# Mutations in a minibinder against an Allopontixanthobacter DNA repair protein

The target was a DNA repair protein from Allopontixanthobacter.

Target sequence: MPLADPRFLTFVRSHFENAREERLHVTYLDSAGHYLADETLATGLTHCAATRARTLFAKAMAADAKGFILAHNHPSGICRPSEDDIRSTDRVRHLAAALDIPLIDHLIVTTAHIYSMQSGRLL

Starting binder sequence: YDDDEYFEDQFRVLIDFEFDLAFNRGYTPEERAALAELIRRLRRRLPRRNPRRFQELYNRFFGR

This is the structural model for those sequences.
Amino acid sequence: MPLADPRFLTFVRSHFENAREERLHVTYLDSAGHYLADETLATGLTHCAATRARTLFAKAMAADAKGFILAHNHPSGICRPSEDDIRSTDRVRHLAAALDIPLIDHLIVTTAHIYSMQSGRLL
Amino acid sequence: YDDDEYFEDQFRVLIDFEFDLAFNRGYTPEERAALAELIRRLRRRLPRRNPRRFQELYNRFFGR
Repeated sequence: MPLADPRFLTFVRSHFENAREERLHVTYLDSAGHYLADETLATGLTHCAATRARTLFAKAMAADAKGFILAHNHPSGICRPSEDDIRSTDRVRHLAAALDIPLIDHLIVTTAHIYSMQSGRLL
Repeated sequence: YDDDEYFEDQFRVLIDFEFDLAFNRGYTPEERAALAELIRRLRRRLPRRNPRRFQELYNRFFGR
């Protein structure tokens, strides 16, 4: 599993170094859990949810992804999901299931920690 | 689980994908194929899951 590999966690954290605003990032995986591709889907609050879903799943198809991991940072340093994070993740999880490209996890990243929404624990 | 909230949400995503495919000229052939396949999955799966709700929403967005 990529989430047990400290090299993967370092890779995820690297996307948010020096970020002063929220960024949303996706990592696409094959059926064995191996890396296929990754993208930054949004920075800041200016992108609408429909645009992000279109980009997310179109790129998943192009990479022939069998699953994906979302990550975003909290510049505040609070490594816990907000209510909006929980609702948004649930919406994406259900859409992903309907499209047969499952959401594996959503990670919340701060300087000190990474929180896994799937497990409900710090990694 | 309240399927009605997520069902309409997924229907709106389908409509957004269909309008984007129809009117956006900037896609490469690979990007168009990817979007077309996502549309195909939703068009196949949403009516099977709730055919009455699908028809009601379709009439709301496209019919009178």

Nothing was tested at the bench, and all structures and effects on binding were predicted by a model.

## Y6T

The mutation Y6T, in the binder's first helix, decreased predicted affinity. The tyrosine had lain against target residues D90, R91 and H94 and hydrogen-bonded to D90. The variant could not be placed reliably, which suggested that the starting interface depended on contacts the shorter threonine could not fully supply.

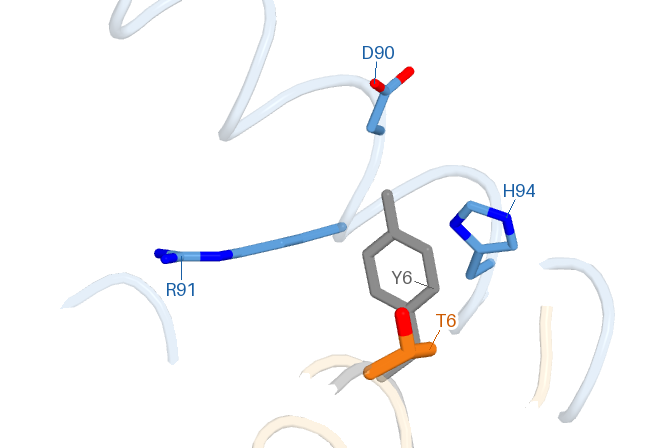
Y6T near target D90, R91 and H94, with the old side chain in gray, the new one in orange and target residues in blue. Throughout, dashed lines are the polar contacts of just the one model drawn; the text counts only contacts that most of the models share.

## F17L, Y27K, L35V and E37S

A variant combining F17L, Y27K, L35V and E37S was less likely to bind, by the model. Binder F17, in the first helix, had rested on target A53 and R54, and binder E37, in the second, on target M61. Loop residue Y27 and second-helix L35 had only grazed target R54. No dependable binding mode emerged, and the loss could not be assigned to any one mutation.

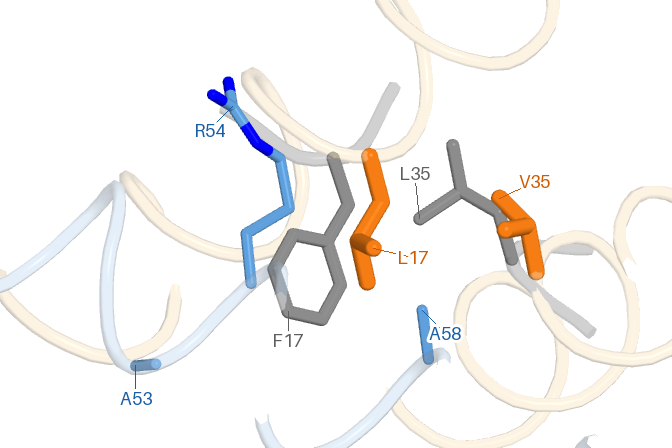
F17L and L35V beside target A53, R54 and A58.

## Y1M

Y1M, at the binder's N-terminus, left predicted affinity essentially unchanged. The tyrosine had brushed target H94, whereas methionine settled against target R91. Binder D9 also gained packing against R91, while binder R41 lost its contact with target M61. These changes may have offset each other, and the starting sequence remained the working design.

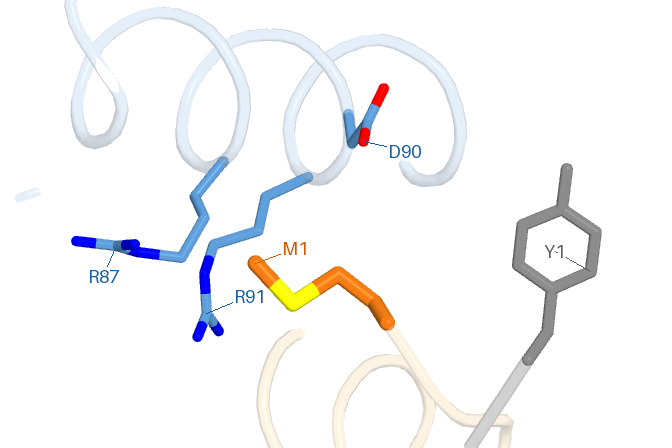
Y1M near target R87, D90 and R91, with the old binder superimposed on the new pose.

## L38Y

In the second helix, L38Y was predicted to impair binding. The leucine had occupied a hydrophobic patch formed by target F57, M61 and L99, and the variant had no well-defined position on the target. Tyrosine was probably too bulky or too polar for a site that suited an aliphatic side chain.

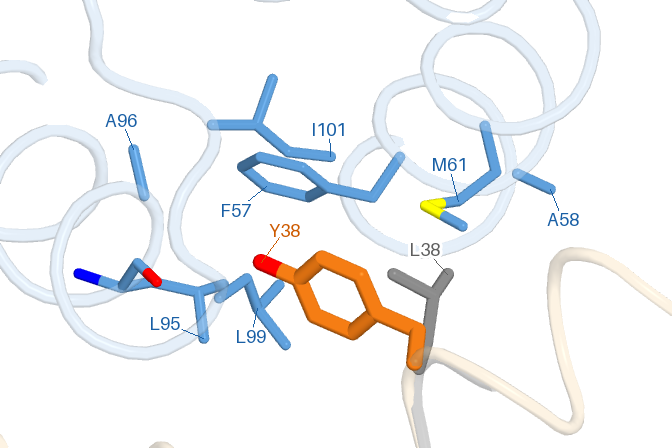
L38Y overlaid on the earlier design's pose, among target residues including F57, M61 and L99.

## F17Y

Predicted affinity fell with F17Y. The binder's phenylalanine had contacted target A53 and R54, and adding a hydroxyl left the model unsure where the binder sat. A hydroxyl is costly to withdraw from water unless it finds a hydrogen-bond partner, so the tip of this ring may have faced nonpolar surroundings.

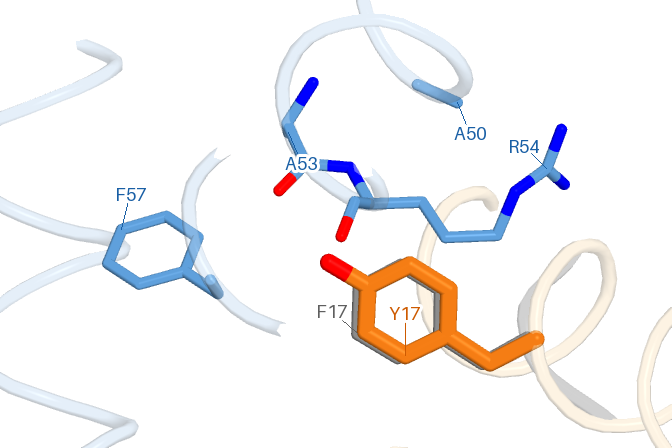
F17Y with target A50, A53, R54 and F57.

## D16A

D16A, in the first helix, made the design less likely to bind, by the model. The aspartate had made only glancing contact with target A50 and R54, too little to explain why the variant lacked a reliable placement. Its negative charge may have helped attract R54 from a distance.

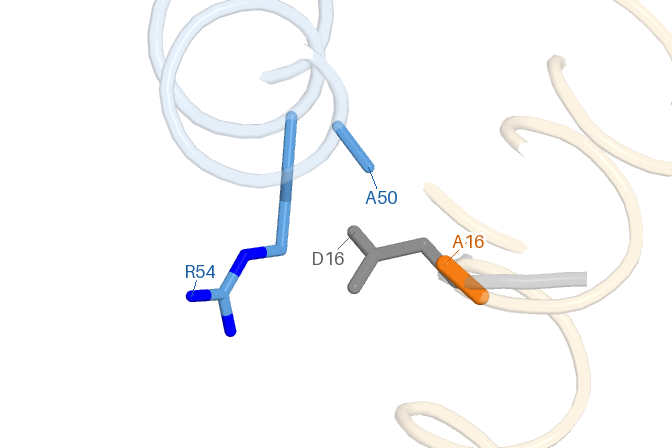
D16A near target A50 and R54.

## R41T

The second-helix mutation R41T lowered predicted affinity. The arginine had stretched across target M61 and L99 and hydrogen-bonded to the L99 backbone. The variant's binding geometry was uncertain, but threonine was presumably too short to do the same, and its branched side chain is also less favorable in a helix.

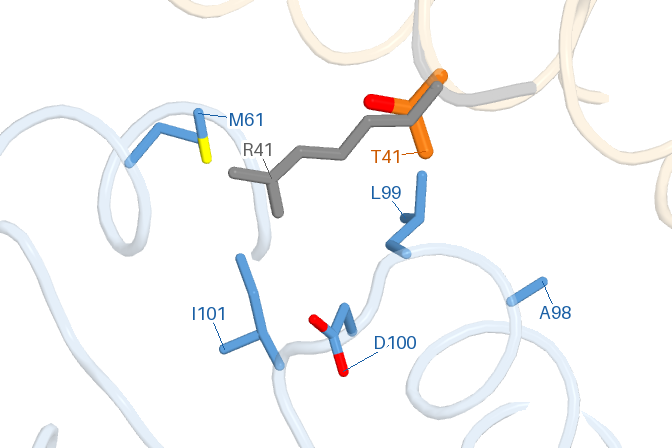
R41T beside target M61 and the segment from A98 to I101.

## Y27I

Y27I, in the loop between the first two helices, was predicted to improve binding. Like tyrosine, isoleucine only skimmed target R54, but binder L35 now made firmer contact with that arginine. The benefit may therefore have been indirect, with the smaller loop residue letting its neighbors settle closer. This variant became the working design.

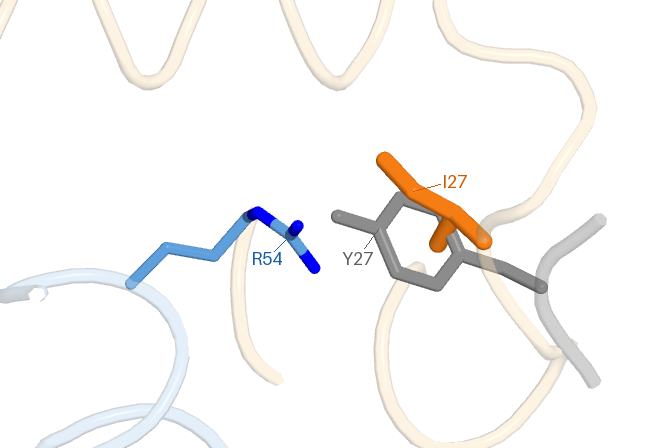
Y27I next to target R54.

## Y1Q, F17Q, A34L and R41N

Together, Y1Q, F17Q, A34L and R41N sharply decreased predicted affinity. In the working design, binder Y1 had contacted target H94, and binder F17 target A53 and R54. On the second helix, A34 had fitted against target A58 and M61, and R41 against target M61 and L99. The model found no convincing arrangement for the variant. Lost aromatic surface, crowding at position 34 and loss of the hydrogen bond to L99 were all plausible causes, but could not be separated.

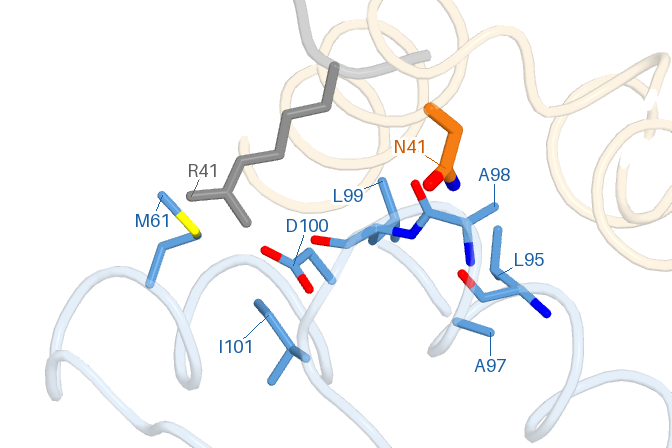
R41N overlaid on the earlier design's pose, near target residues including M61, A98 and L99.

## D9L

The first-helix mutation D9L was predicted to impair binding. The aspartate had formed a salt bridge with target R91, whereas leucine offered only nonpolar contact. Binder E5 took up a salt bridge with R91 instead, apparently without making good the loss, which suggested that the charge was better placed at position 9.

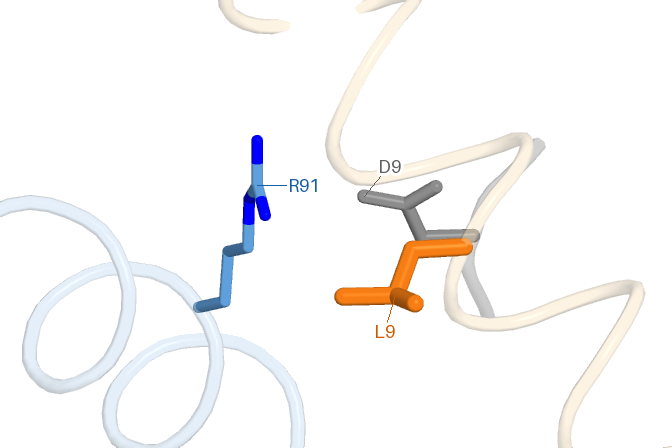
D9L facing target R91.

## Y1M with I27 in place

Introduced into the design carrying I27, Y1M decreased predicted affinity. Here the tyrosine had rested against target H94, which methionine scarcely reached, and binder Y6 also lost its packing against target D90. The terminal tyrosine probably had more to lose than in the starting design, where its contact had been marginal.

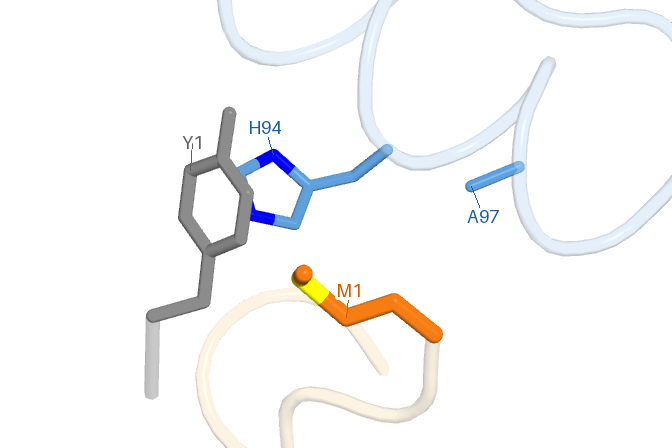
Y1M near target H94 and A97, with the old binder superimposed on the new pose.

## E30I

E30I, early in the second helix, had no appreciable effect on predicted binding. The glutamate had lain against target A62, and isoleucine touched it more lightly, so this contact seemed to contribute little. The mutation was not retained.

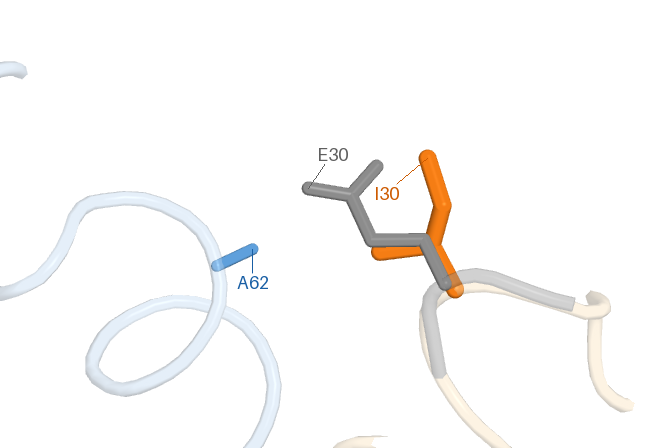
E30I beside target A62.

## A36P

A36P, within the second helix, greatly increased predicted affinity. Neither alanine nor proline made persistent contact with the target, and the gains appeared elsewhere. The backbone of binder G26 formed a hydrogen bond to target R54, binder I27 closed onto the same arginine, and binder E30 met target K59.

Proline lacks a backbone amide hydrogen and often bends a helix. It may have reshaped this one so that its start and the preceding loop lay closer to the target. The working design now carried Y27I and A36P.

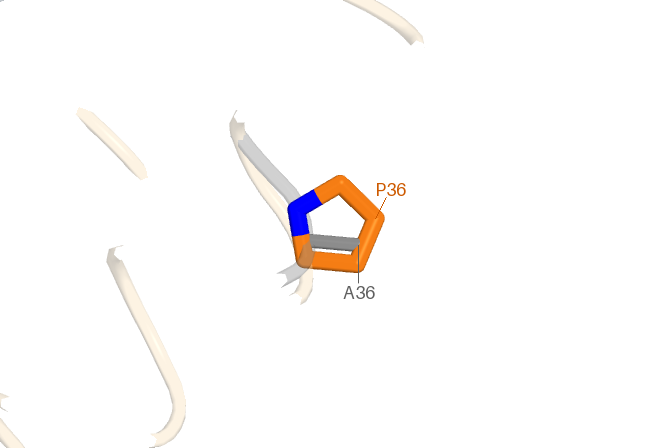
A36P, with no target residue near enough to be shown.

## R64Q

Predicted affinity stayed about level with R64Q, at the binder's C-terminus. Neither side chain engaged the target consistently, and a contact gained between binder Y1 and target H94 brought no evident benefit. The working design kept R64.

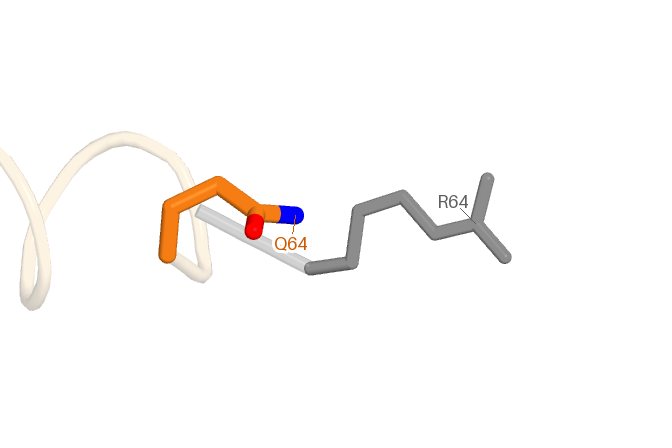
R64Q, with the old binder superimposed on the new pose and no target residue close enough to draw.

## E30K, E31D, A34P and L38H

The second-helix combination of E30K, E31D, A34P and L38H was far less likely to bind, by the model. Binder E30 had formed a salt bridge with target K59, while binder E31 had paired with target R54 and hydrogen-bonded to target T55. Binder A34 had sat against target A58 and M61. None of their replacements held a stable contact. Binder H38 still met target M61 and L99, but exchanged F57 for I101.

The binder shifted as a whole, and its G26 lost the hydrogen bond to target R54. Charge reversal, a shortened acid, another proline and a polar ring in the hydrophobic patch could each have contributed.

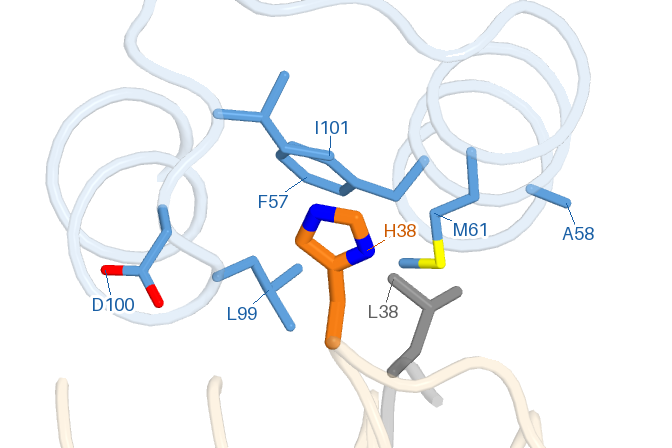
L38H among target residues including F57, M61, L99 and I101.

## Y1M, D3E, Q10T and F17W

Predicted affinity increased when Y1M, D3E, Q10T and F17W were made together. Tryptophan kept the phenylalanine's contacts with target A53 and R54 and extended to F57, L95 and L99. Binder E3 hydrogen-bonded to target H94, where the shorter aspartate had found no steady partner. Binder T10 stayed against target L95 but lacked the glutamine's hydrogen bond to the H94 backbone, and binder M1 merely grazed target R87.

Elsewhere, binder L42 gained contact with target L95 and A98, binder E31 drew against target T55, and binder D20 lost its packing against target R54. Fuller coverage of the hydrophobic patch by the large indole ring was a plausible explanation, although no variant isolated it. All four mutations entered the working design.

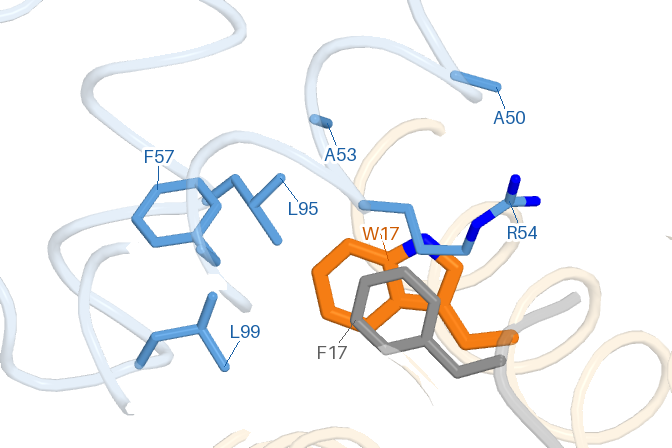
F17W with target A50, A53, R54, F57, L95 and L99.

## E30M

E30M made little difference to predicted affinity. Methionine gave up the salt bridge with target K59, but still lay against K59 and A62 and also reached A58. The added nonpolar contact may have balanced the lost charge pair, or that pair may have been worth little. The working design retained E30.

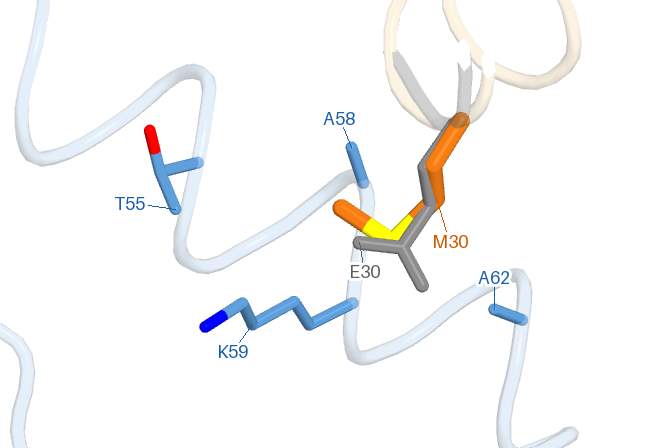
E30M beside target T55, A58, K59 and A62.

## Y6T with E3 and W17 in place

In this background, Y6T left predicted binding about the same and was not adopted. Threonine remained against target D90 and H94 but lost the tyrosine's hydrogen bond to D90 and its contact with R91. The hydrogen bond from binder E3 to target H94 also disappeared. Since the same mutation had been predicted to impair the starting design, the contacts acquired in between had probably made the binder less dependent on Y6.

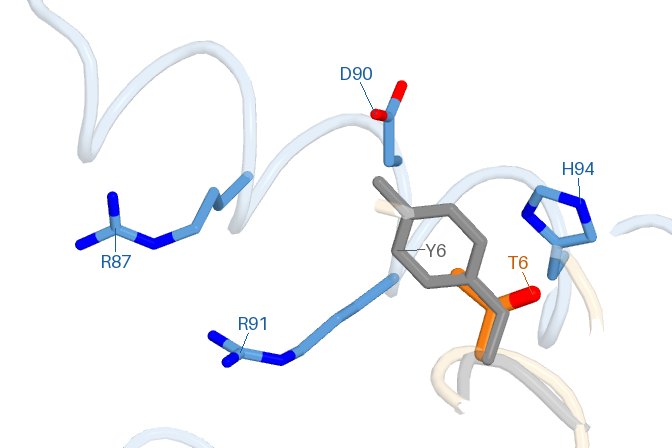
Y6T near target R87, D90, R91 and H94.

## The design carrying Y1M, D3E, Q10T, F17W, Y27I and A36P

The best design overall combined these six mutations. Its interface was modelled with confidence, and its predicted affinity was far higher than that of the starting binder.

Final binder sequence: MDEDEYFEDTFRVLIDWEFDLAFNRGITPEERAALPELIRRLRRRLPRRNPRRFQELYNRFFGR

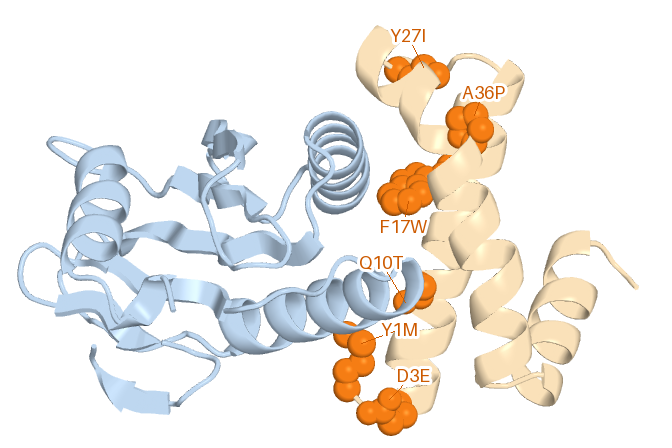
The final complex, with the target in pale blue, the binder in pale orange and side chains that differ from the start as orange spheres.

The predictions favored a binder that covered the target's hydrophobic patch of F57, M61, L95 and L99 with nonpolar side chains: a large aromatic at position 17, leucine at 38, and V13 and L42 alongside. The small binder residue A34 fitted against target A58 and M61, and the long R41 reached the backbone of target L99.

Around this patch, the model favored acidic residues facing the target's arginines, with binder D9 at target R91 and binder D16, D20 and E31 near target R54. That arginine was also held by binder G26, I27 and L35, an arrangement that emerged with isoleucine at 27 and proline at 36, although the proline made no steady contact itself. Binder Y6 and E3 engaged the target around D90 and H94, with Y6 mattering less once the interface had broadened. Binder positions 30 and 64 tolerated the single mutations tried.

The predictions argued against tyrosine at binder position 17 or 38, removing the acid at 9 or 16, and shortening R41. They also disfavored smaller residues at 17, leucine or proline at 34, and the set of K30, D31 and H38, although these were seen only in combined variants and their individual costs remained unknown.